A glycine, the residue with no side chain to cover its backbone, sat at the center of the site on large ribosomal subunit protein bL21. The strands around it formed the docking surface for a nanobody (VHH). All structures and binding effects described here were predicted by computation, and none was measured in a laboratory.

Target sequence: MYAIIESGGKQYKVQEGSAINVEKLDAEVGTTVEISKVLLVGNDGKVTVGTPVVEGSKVVAKILEHGKAKKVIAFRYKPKKHVRVKKGHRQPYTKIAIESISI

Starting nanobody: EVQLVESGGRLVRTGGSLRLSCAASGRTDSIDQMGWFRQAPGKEREVVAAIYGGGGTTWHADFVKGRFTISRDNAKNTVYLQMNSLKPEDTAVYYCAAADEGEYGALYDYWGQGTQVTVSS

This is the structural model for those sequences.
């Protein structure tokens, strides 16, 4: 069984026991969150499509970590005198583990 | 194609220990997650533990936390499940599963044939 969820404006395909990096969530590591924006559920070849969400469904996920994705950084390799430090932006993310998908 | 072969399942006594192995072969360069699932007779398959990404972050179901440990040997493309303090309720067929790295998520698309673990009183 799998689901398509929406979080932070992005869509993710998930299954119980999988983990994904999603747009950062404001939740503590170790806590559980419910994701009710379930757009689709696939089970044993049957697909239930939400309009826009699948009513009565939810995905329970546990917060594993928060971090920032590695970004390509222009190198900081200038002679002293006129040093320019260029910093890349790292996209914030939250890694979640999918504990259950209920319909 | 990815092939998963479990081994190590057998009969053990309550309180005993057992290590399961899952060897992955084939096109494994895209595998991002591997996990262990189990199915007892007459019950639905349930996730036991998983290992994610190149960093090796692990997750364990609460009913095995402190007793089971998932680990990975990247050189051998092998994932292990160390099972300690085994109980009769741990009796099940244990399946190894793997998921490809996806841009937005992962499904367990590859499954092994299963290995039987029986825990006697």
């Amino acid at each position: 069984m799998y689901a398509i969820i929406e979080s932070g404006g992005k869509q993710y395909k998930v299954q119980e026991g999988s983990a994904i990096n999603v747009e950062k969530l404001d939740a503590e590591v170790g806590t559980t969150v419910e994701i009710s924006k379930v757009l689709l559920v696939g089970n044993d070849g049957k697909v239930t499509v939400g309009t826009p969400v699948v009513e009565g469904s939810k995905v329970v996920a546990k917060i594993l970590e928060h971090g920032k994705a590695k970004k390509v950084i222009a190198f900081r390799y200038k002679p002293k005198k006129h040093v320019r430090v260029k910093k890349g932006h790292r996209q914030p993310y939250t890694k979640i583990a999918i504990e259950s998908i209920s319909i | 194609e990815v092939q998963l072969v479990e081994s190590g399942g057998r009969l053990v006594r309550t309180g005993g220990s057992l290590r399961l192995s899952c060897a992955a072969s084939g096109r494994t360069d895209s595998i991002d997650q591997m996990g262990w699932f189990r199915q007892a007779p007459g019950k639905e398959r349930e996730v036991v533990a998983a290992i994610y990404g190149g960093g090796g972050t692990t997750w364990h179901a609460d009913f095995v936390k402190g007793r089971f440990t998932i680990s990975r040997d990247n050189a051998k493309n092998t994932v292990y499940l160390q099972m300690n303090s085994l109980k009769p309720e741990d009796t099940a067929v244990y399946y190894c599963a793997a998921a490809d790295e996806g841009e937005y998520g992962a499904l367990y698309d590859y499954w092994g044939q299963g290995t039987q673990v029986t825990v006697s009183s």

Residues are numbered sequentially along each chain, without an antibody numbering scheme. The starting nanobody served as the first running best.

## Design 1: W59G, G105T and L107V

In the binder's CDR2, Trp59 rested against target Ala97 and Glu99. In CDR3, Gly105 grazed target Lys13 and Ile20, while Leu107 lay along Lys13, Val14 and Gln15. Replacing all three was predicted to diminish binding. No reliable pose emerged. Lost hydrophobic surface was a plausible cause, but no single substitution could be blamed.

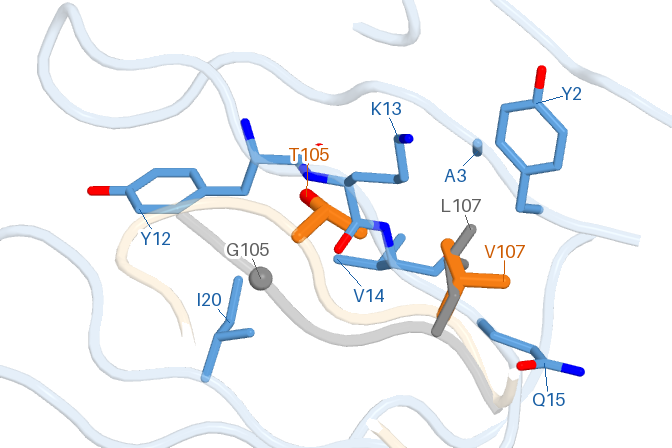
L107V and G105T, overlaid on the earlier pose near target Lys13, Val14, Gln15 and Ile20, with old side chains gray, new ones orange and target residues blue. The close-ups each come from a single predicted structure, whose polar contacts are dashed; only those that persist from model to model count as bonds in the text.

## Design 2: Y52T, L107Q and Y108R

Binder Tyr52 in CDR2 and Tyr108 in CDR3 both hydrogen-bonded to the backbone of target Gly17. Tyr52 also covered target Ser18, Ala19 and Leu64, Tyr108 met Gln15 and Ser18, and Leu107 lined Lys13 to Gln15. The variant was less likely to bind, by the model. It could not be placed with confidence, perhaps because two rings and an aliphatic side chain had all given way to polar groups.

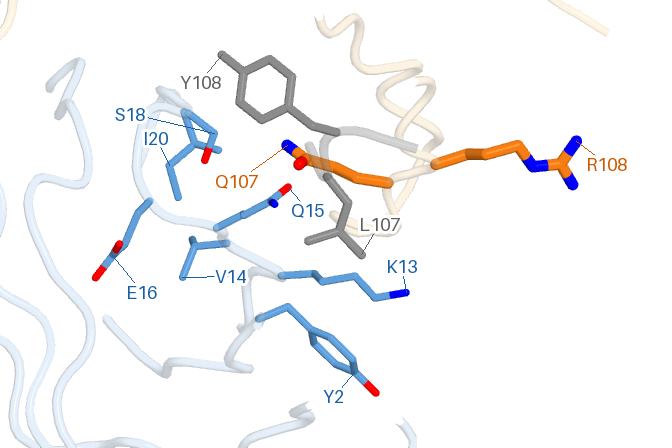
L107Q and Y108R, overlaid on the earlier pose beside target Lys13, Val14, Gln15 and Ser18.

## Design 3: Y52R

Here only binder Tyr52 changed, exchanging the ring that bridged target Gly17 and Leu64 for arginine. This was predicted to destabilize the complex. The binding geometry became uncertain. A flexible, charged chain was probably a poor substitute for a ring that combined nonpolar packing with a well-placed hydroxyl.

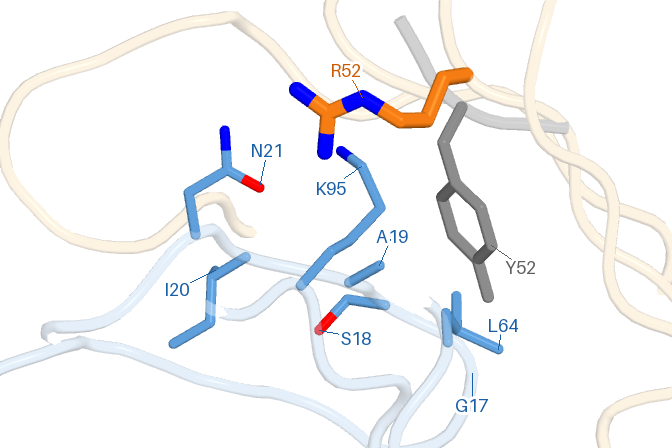
Y52R, overlaid on the earlier pose among target Gly17, Ser18, Ala19, Leu64 and Lys95.

## Design 4: G105S

Binder Gly105, in light contact with target Lys13 and Ile20, became serine. The design was predicted to bind far more tightly, and it became the running best.

Serine touched the same residues just as lightly. Elsewhere, binder Tyr52 gained packing against target Gly17, and binder Leu107 lost its contact with target Gln15. These small changes did not explain so large an effect. One possibility was that serine, which permits fewer backbone conformations than glycine, steadied CDR3 where its neighbors Tyr104 and Ala106 paired with the backbone of target Lys13.

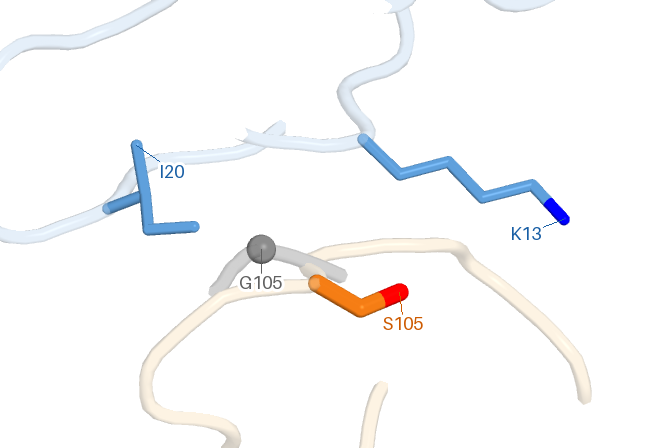
G105S beside target Lys13 and Ile20.

## Design 5: W59K

In the running best, binder Trp59 leaned on target Glu99 and hydrogen-bonded to it. With lysine there, the nanobody was predicted to bind more weakly. Lysine kept contact with Glu99 and even formed a salt bridge. Exposed ion pairs often gain little, because both charges must shed water, and this one may not have repaid that cost.

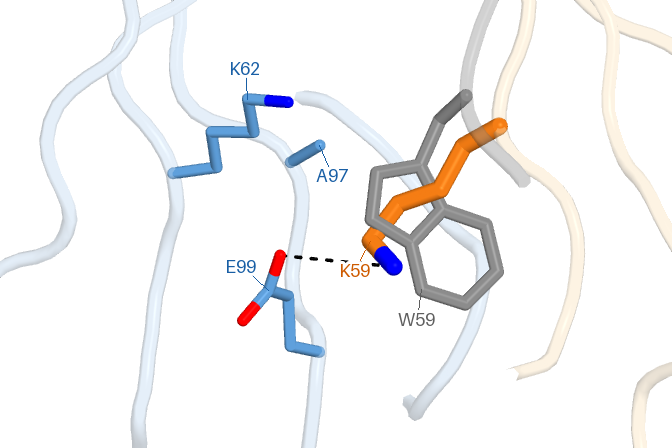
W59K near target Lys62, Ala97 and Glu99.

## Design 6: Y52F, Y104G and S105G

These substitutions removed the hydroxyl that linked binder Tyr52 to target Gly17, took the Tyr104 ring off target Lys10 and Tyr12, and returned Ser105, beside target Lys13 and Ile20, to glycine. Together they were predicted to destabilize the complex greatly.

Phe52 kept its packing but lost the hydrogen bond, Gly104 kept only the backbone pairing with target Lys13, and binder Ala106 lost contact with target Ile20. Undoing G105S probably contributed, and consecutive glycines may have loosened the loop, but the effects could not be separated.

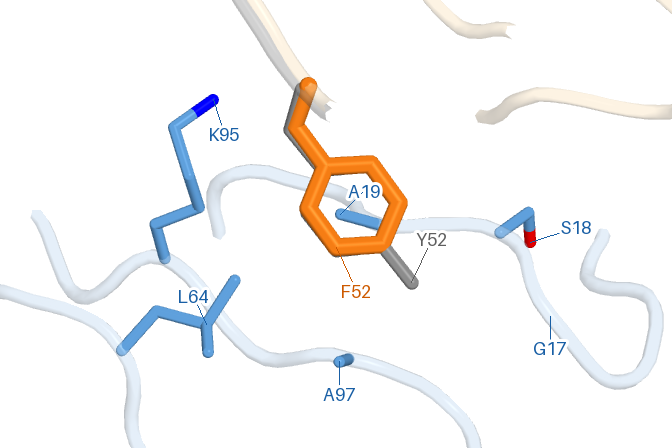
Y52F against target Gly17, Ser18, Ala19, Leu64 and Ala97.

## Design 7: Q33F, T57K and Y104D

Each CDR received a substitution. Binder Gln33 had touched target Ser18 and hydrogen-bonded to the Ala19 backbone, Thr57 had met target Leu64, and Tyr104 had lain against target Lys10 and Tyr12. By the model, the result was much less likely to bind. No dependable pose was found. The loss of glutamine's hydrogen-bonding amide or either new charge could have been responsible.

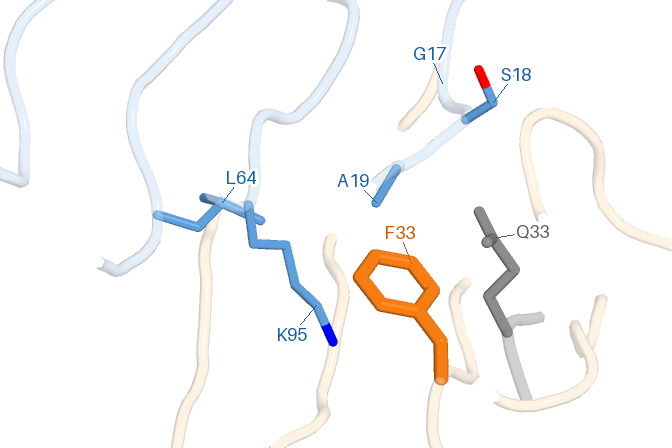
Q33F near target Gly17, Ser18 and Ala19.

## Design 8: A106W

Binder Ala106 used its backbone to hydrogen-bond with target Lys13 and Ser18, and it nestled against Ile20. Tryptophan in its place was predicted to diminish binding sharply.

The nanobody shifted on the target. Trp106 lay against target Tyr2, Lys13, Val14 and Gln15, but the position's backbone hydrogen bonds were gone, as was the bond from binder Trp59 to target Glu99. A new salt bridge between binder Asp32 and target Lys95 did not make up for this. The indole seemed unable to fit the original arrangement.

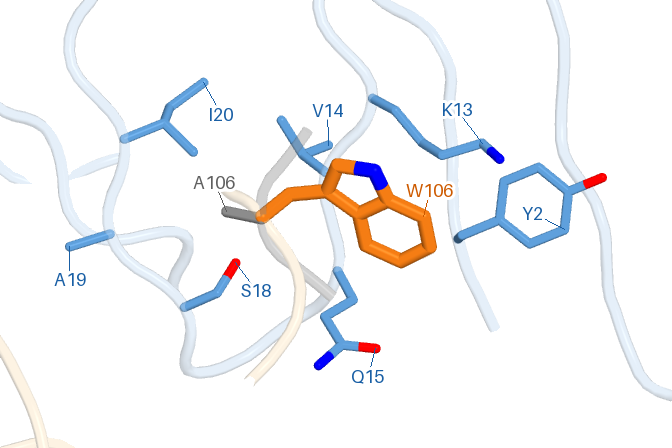
A106W among target Tyr2, Lys13, Val14, Gln15, Ser18 and Ile20.

## Design 9: Y52H

Binder Tyr52, which spanned target Gly17, Ser18, Ala19, Leu64 and Ala97, became histidine. This design was predicted to bind far more weakly. The smaller ring reached only Ser18 and Ala19 and made no hydrogen bond to Gly17, while binder Trp59 lost its bond to target Glu99. Taken with Y52R, this suggested that the position depended on tyrosine's combination of reach, flat surface and hydroxyl.

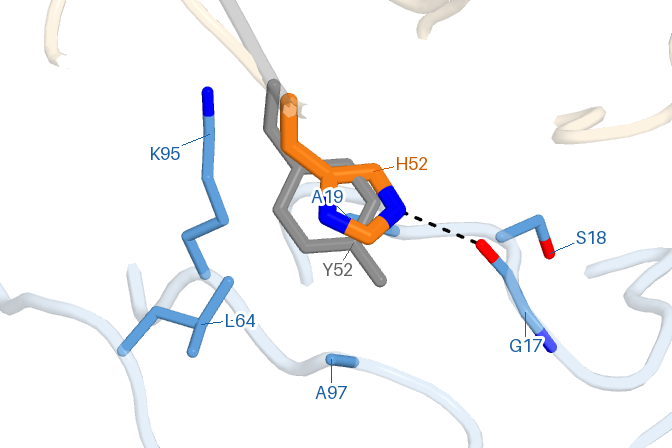
Y52H with target Gly17, Ser18, Ala19, Leu64 and Ala97.

## Design 10: A106L

Leucine replaced binder Ala106, beside target Lys13, Ser18 and Ile20. The substitution was predicted to destabilize the complex severely. The model settled on no convincing pose, so there were no contacts to explain the loss. Although leucine suited Ile20 chemically, its branched shape may have obstructed the close approach that backbone pairing requires.

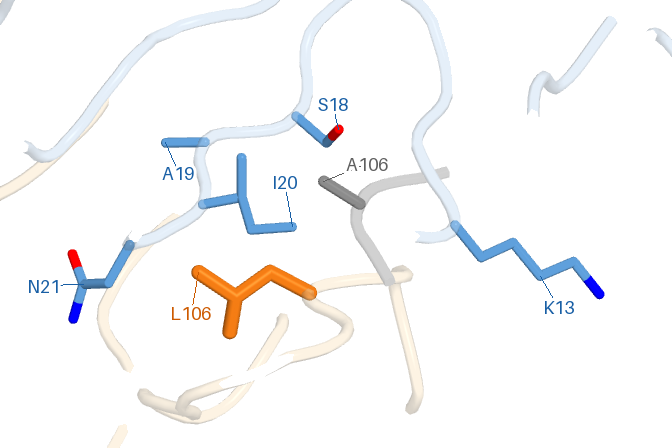
A106L near target Lys13, Ser18 and Ile20.

## Design 11: L107I

Binder Leu107, now resting on target Lys13 and Val14, was exchanged for its isomer. The change was predicted to boost binding, and it joined G105S in the running best. Isoleucine kept both contacts and regained the one with target Gln15. Residues branched at the beta carbon favor extended backbones, which may also have suited a segment lying along a target strand.

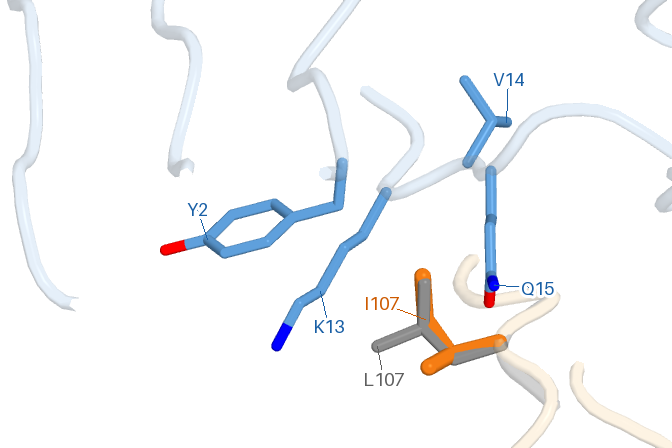
L107I along target Tyr2, Lys13, Val14 and Gln15.

## Design 12: G102D

Gly102 in the binder's CDR3 only brushed target Ile20. Aspartate left predicted binding about the same, and the running best stood. The new residue made the same faint contact, so the position seemed peripheral enough to accept a charge.

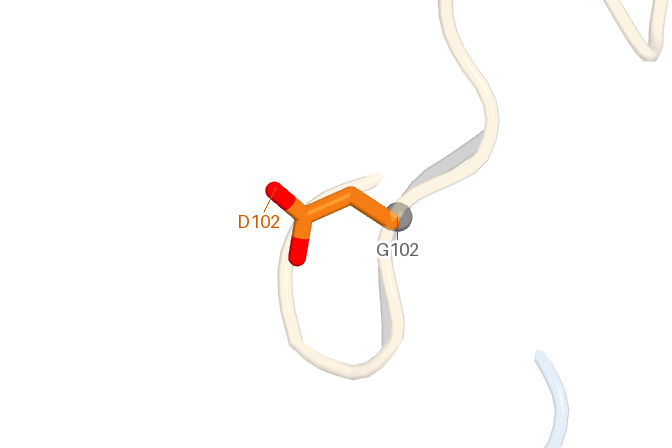
G102D, with no target residue close enough to be drawn.

## Design 13: W59V, Y104T and S105T

Binder Trp59 had contacted target Ala97 and Glu99, Tyr104 had covered target Lys10 and Tyr12, and Ser105 had skimmed target Lys13 and Ile20. The combination made little difference to the predicted stability of the complex and was not carried forward.

Val59 lost the hydrogen bond to Glu99 and only just reached target Leu64 and Ala97. Thr104 retained Tyr12 and the backbone pairing, and Thr105 settled against Lys13. Either the large rings were dispensable, or gains and losses canceled.

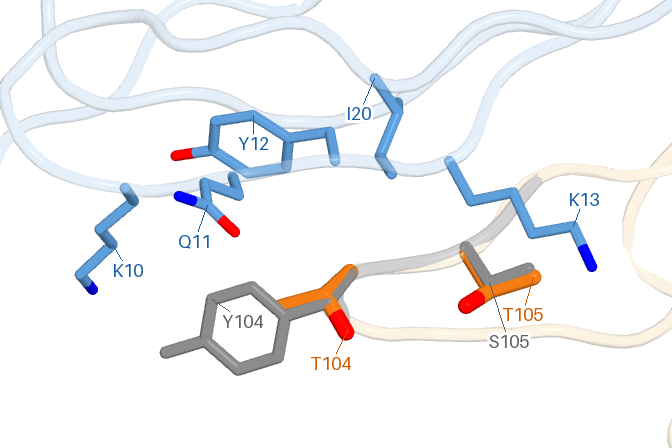
Y104T and S105T beside target Lys10, Tyr12, Lys13 and Ile20.

## Design 14: Y104K

Binder Tyr104, lying over target Lys10 and Tyr12 and paired with the Lys13 backbone, became lysine. By the model, this design was about as likely to bind as the running best, which was retained. Lysine preserved all those contacts, its methylene groups presumably standing in for the ring.

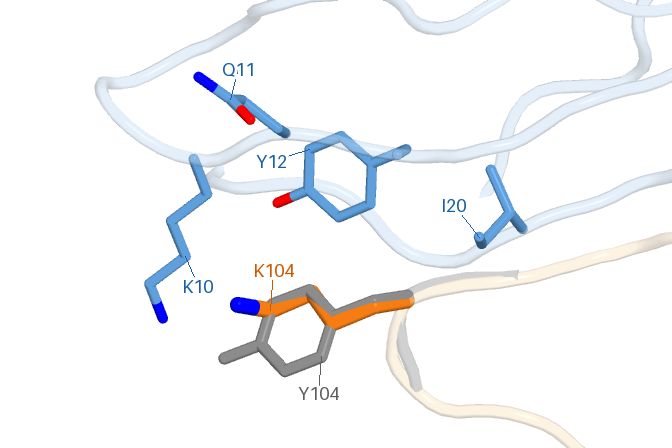
Y104K near target Lys10, Gln11 and Tyr12.

## Design 15: Y104P

The same binder tyrosine, against target Lys10 and Tyr12, next became proline. The nanobody was predicted to bind much more weakly. Proline lost Lys10 but kept Tyr12 and a backbone hydrogen bond with target Lys13. Threonine had shown the same pattern in design 13, so the contacts did not account for the drop. Proline's restricted backbone and missing amide hydrogen may have strained the strand-like pairing.

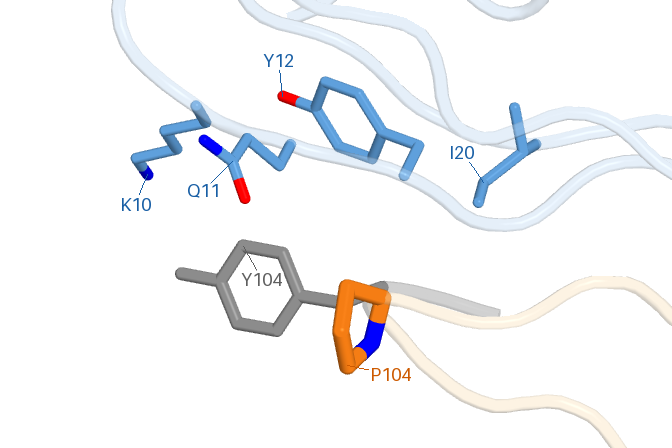
Y104P near target Lys10, Gln11 and Tyr12.

## Design 16: S105D

Aspartate replaced binder Ser105, which lightly touched target Lys13 and Ile20. This was predicted to diminish binding greatly. Asp105 pressed against Lys13 without forming a salt bridge. Binder Ala106 gained a backbone hydrogen bond with target Gln15, and binder Trp59 lost contact with target Ala97. The carboxylate may have been partly stripped of water without compensation, or it may have altered how the loop sat.

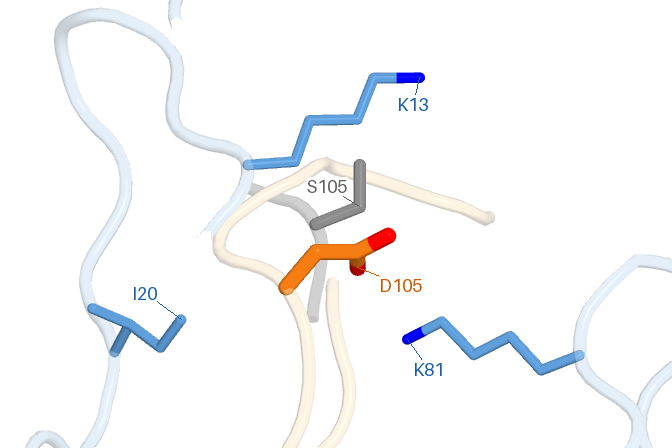
S105D with target Lys13, Ile20 and Lys81.

## Design 17: G53A

Gly53 in the binder's CDR2 made only glancing contact with target Lys95. Adding a methyl group was predicted to destabilize the complex. The contact was unchanged and offered no explanation. Glycine may have allowed a turn next to binder Tyr52 that alanine adopted less readily.

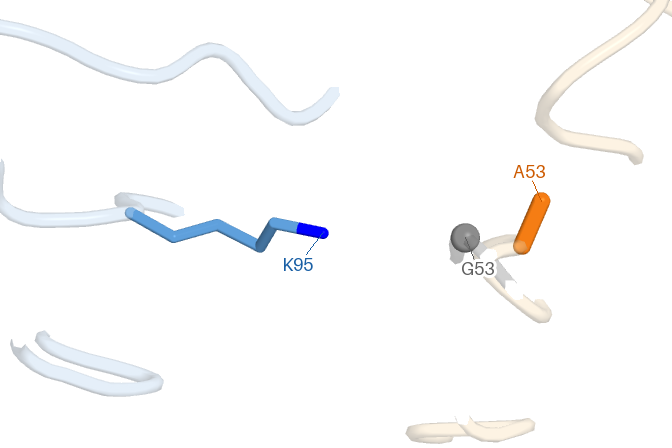
G53A beside target Lys95.

## Design 18: D100L, G102D and A106H

All three substitutions fell in CDR3. Binder Asp100 had no lasting target contact, Gly102 grazed target Ile20, and Ala106 touched Ile20 while hydrogen-bonding to target Lys13 and Ser18. The set was predicted to stabilize the complex, and it entered the running best.

His106 kept alanine's interactions and also reached target Tyr12. Neither Leu100 nor Asp102 held a steady contact. Binder Thr57 gained a hydrogen bond to target Glu65 and packing against Lys95, and binder Gln33 moved its packing from target Ser18 to Ala19. Binder Tyr104 and Tyr108 lost contact with target Lys10 and Ser18, respectively.

Histidine's compact, flat ring may have fitted where leucine and tryptophan apparently could not. It was never tried alone, however, so the gain belonged to the set.

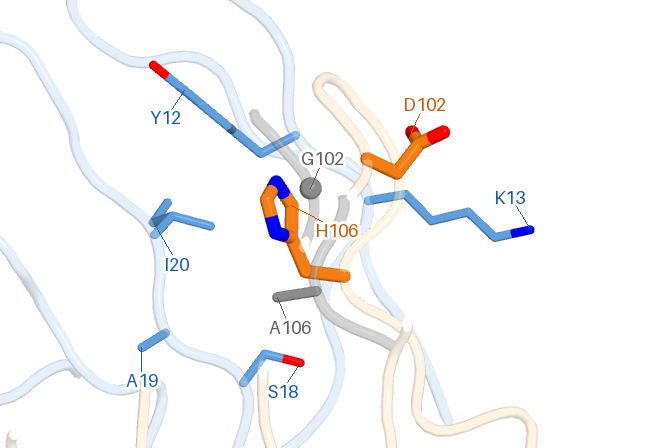
A106H and G102D, shown with target Tyr12, Lys13, Ser18 and Ile20.

## What the predictions favored

The best design overall carried D100L, G102D, G105S, A106H and L107I. It was predicted to bind far more tightly than the starting nanobody, with a confidently modeled interface.

Final sequence: EVQLVESGGRLVRTGGSLRLSCAASGRTDSIDQMGWFRQAPGKEREVVAAIYGGGGTTWHADFVKGRFTISRDNAKNTVYLQMNSLKPEDTAVYYCAAALEDEYSHIYDYWGQGTQVTVSS

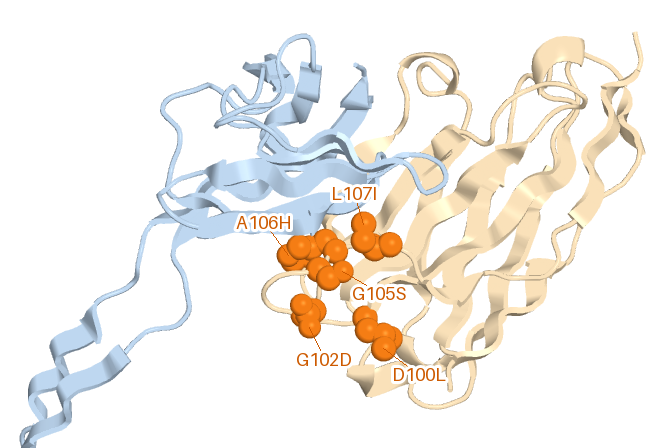
The whole final complex, with the target pale blue, the binder pale orange and the side chains that differ from the start as orange spheres.

The predictions favored a binder that engaged this target's backbone. Binder positions 104 and 106 paired with target Lys13, Tyr52 and Tyr108 hydrogen-bonded to target Gly17, and Gln33 did so to target Ala19. Tyrosine was preferred at 52, while Gln33 and Tyr108 were changed only in combinations, leaving their requirements less certain. Binder Thr57 and Trp59 extended the interface over target Leu64, Glu65, Lys95, Ala97 and Glu99.

Within CDR3, the model favored a small, neutral serine at 105, isoleucine at 107, and a residue at 106 that preserved the backbone pairing, either alanine or, with its accompanying substitutions, histidine. Position 104 accepted lysine as readily as tyrosine, and 102 tolerated aspartate. The predictions argued against proline at 104, glycine or aspartate at 105, leucine or tryptophan at 106, arginine or histidine at 52, alanine at 53 and lysine at 59. At both 59 and 105, placing a charge beside an opposite one on the target weakened predicted binding, so fit and backbone hydrogen bonding appeared to be better guides than charge matching.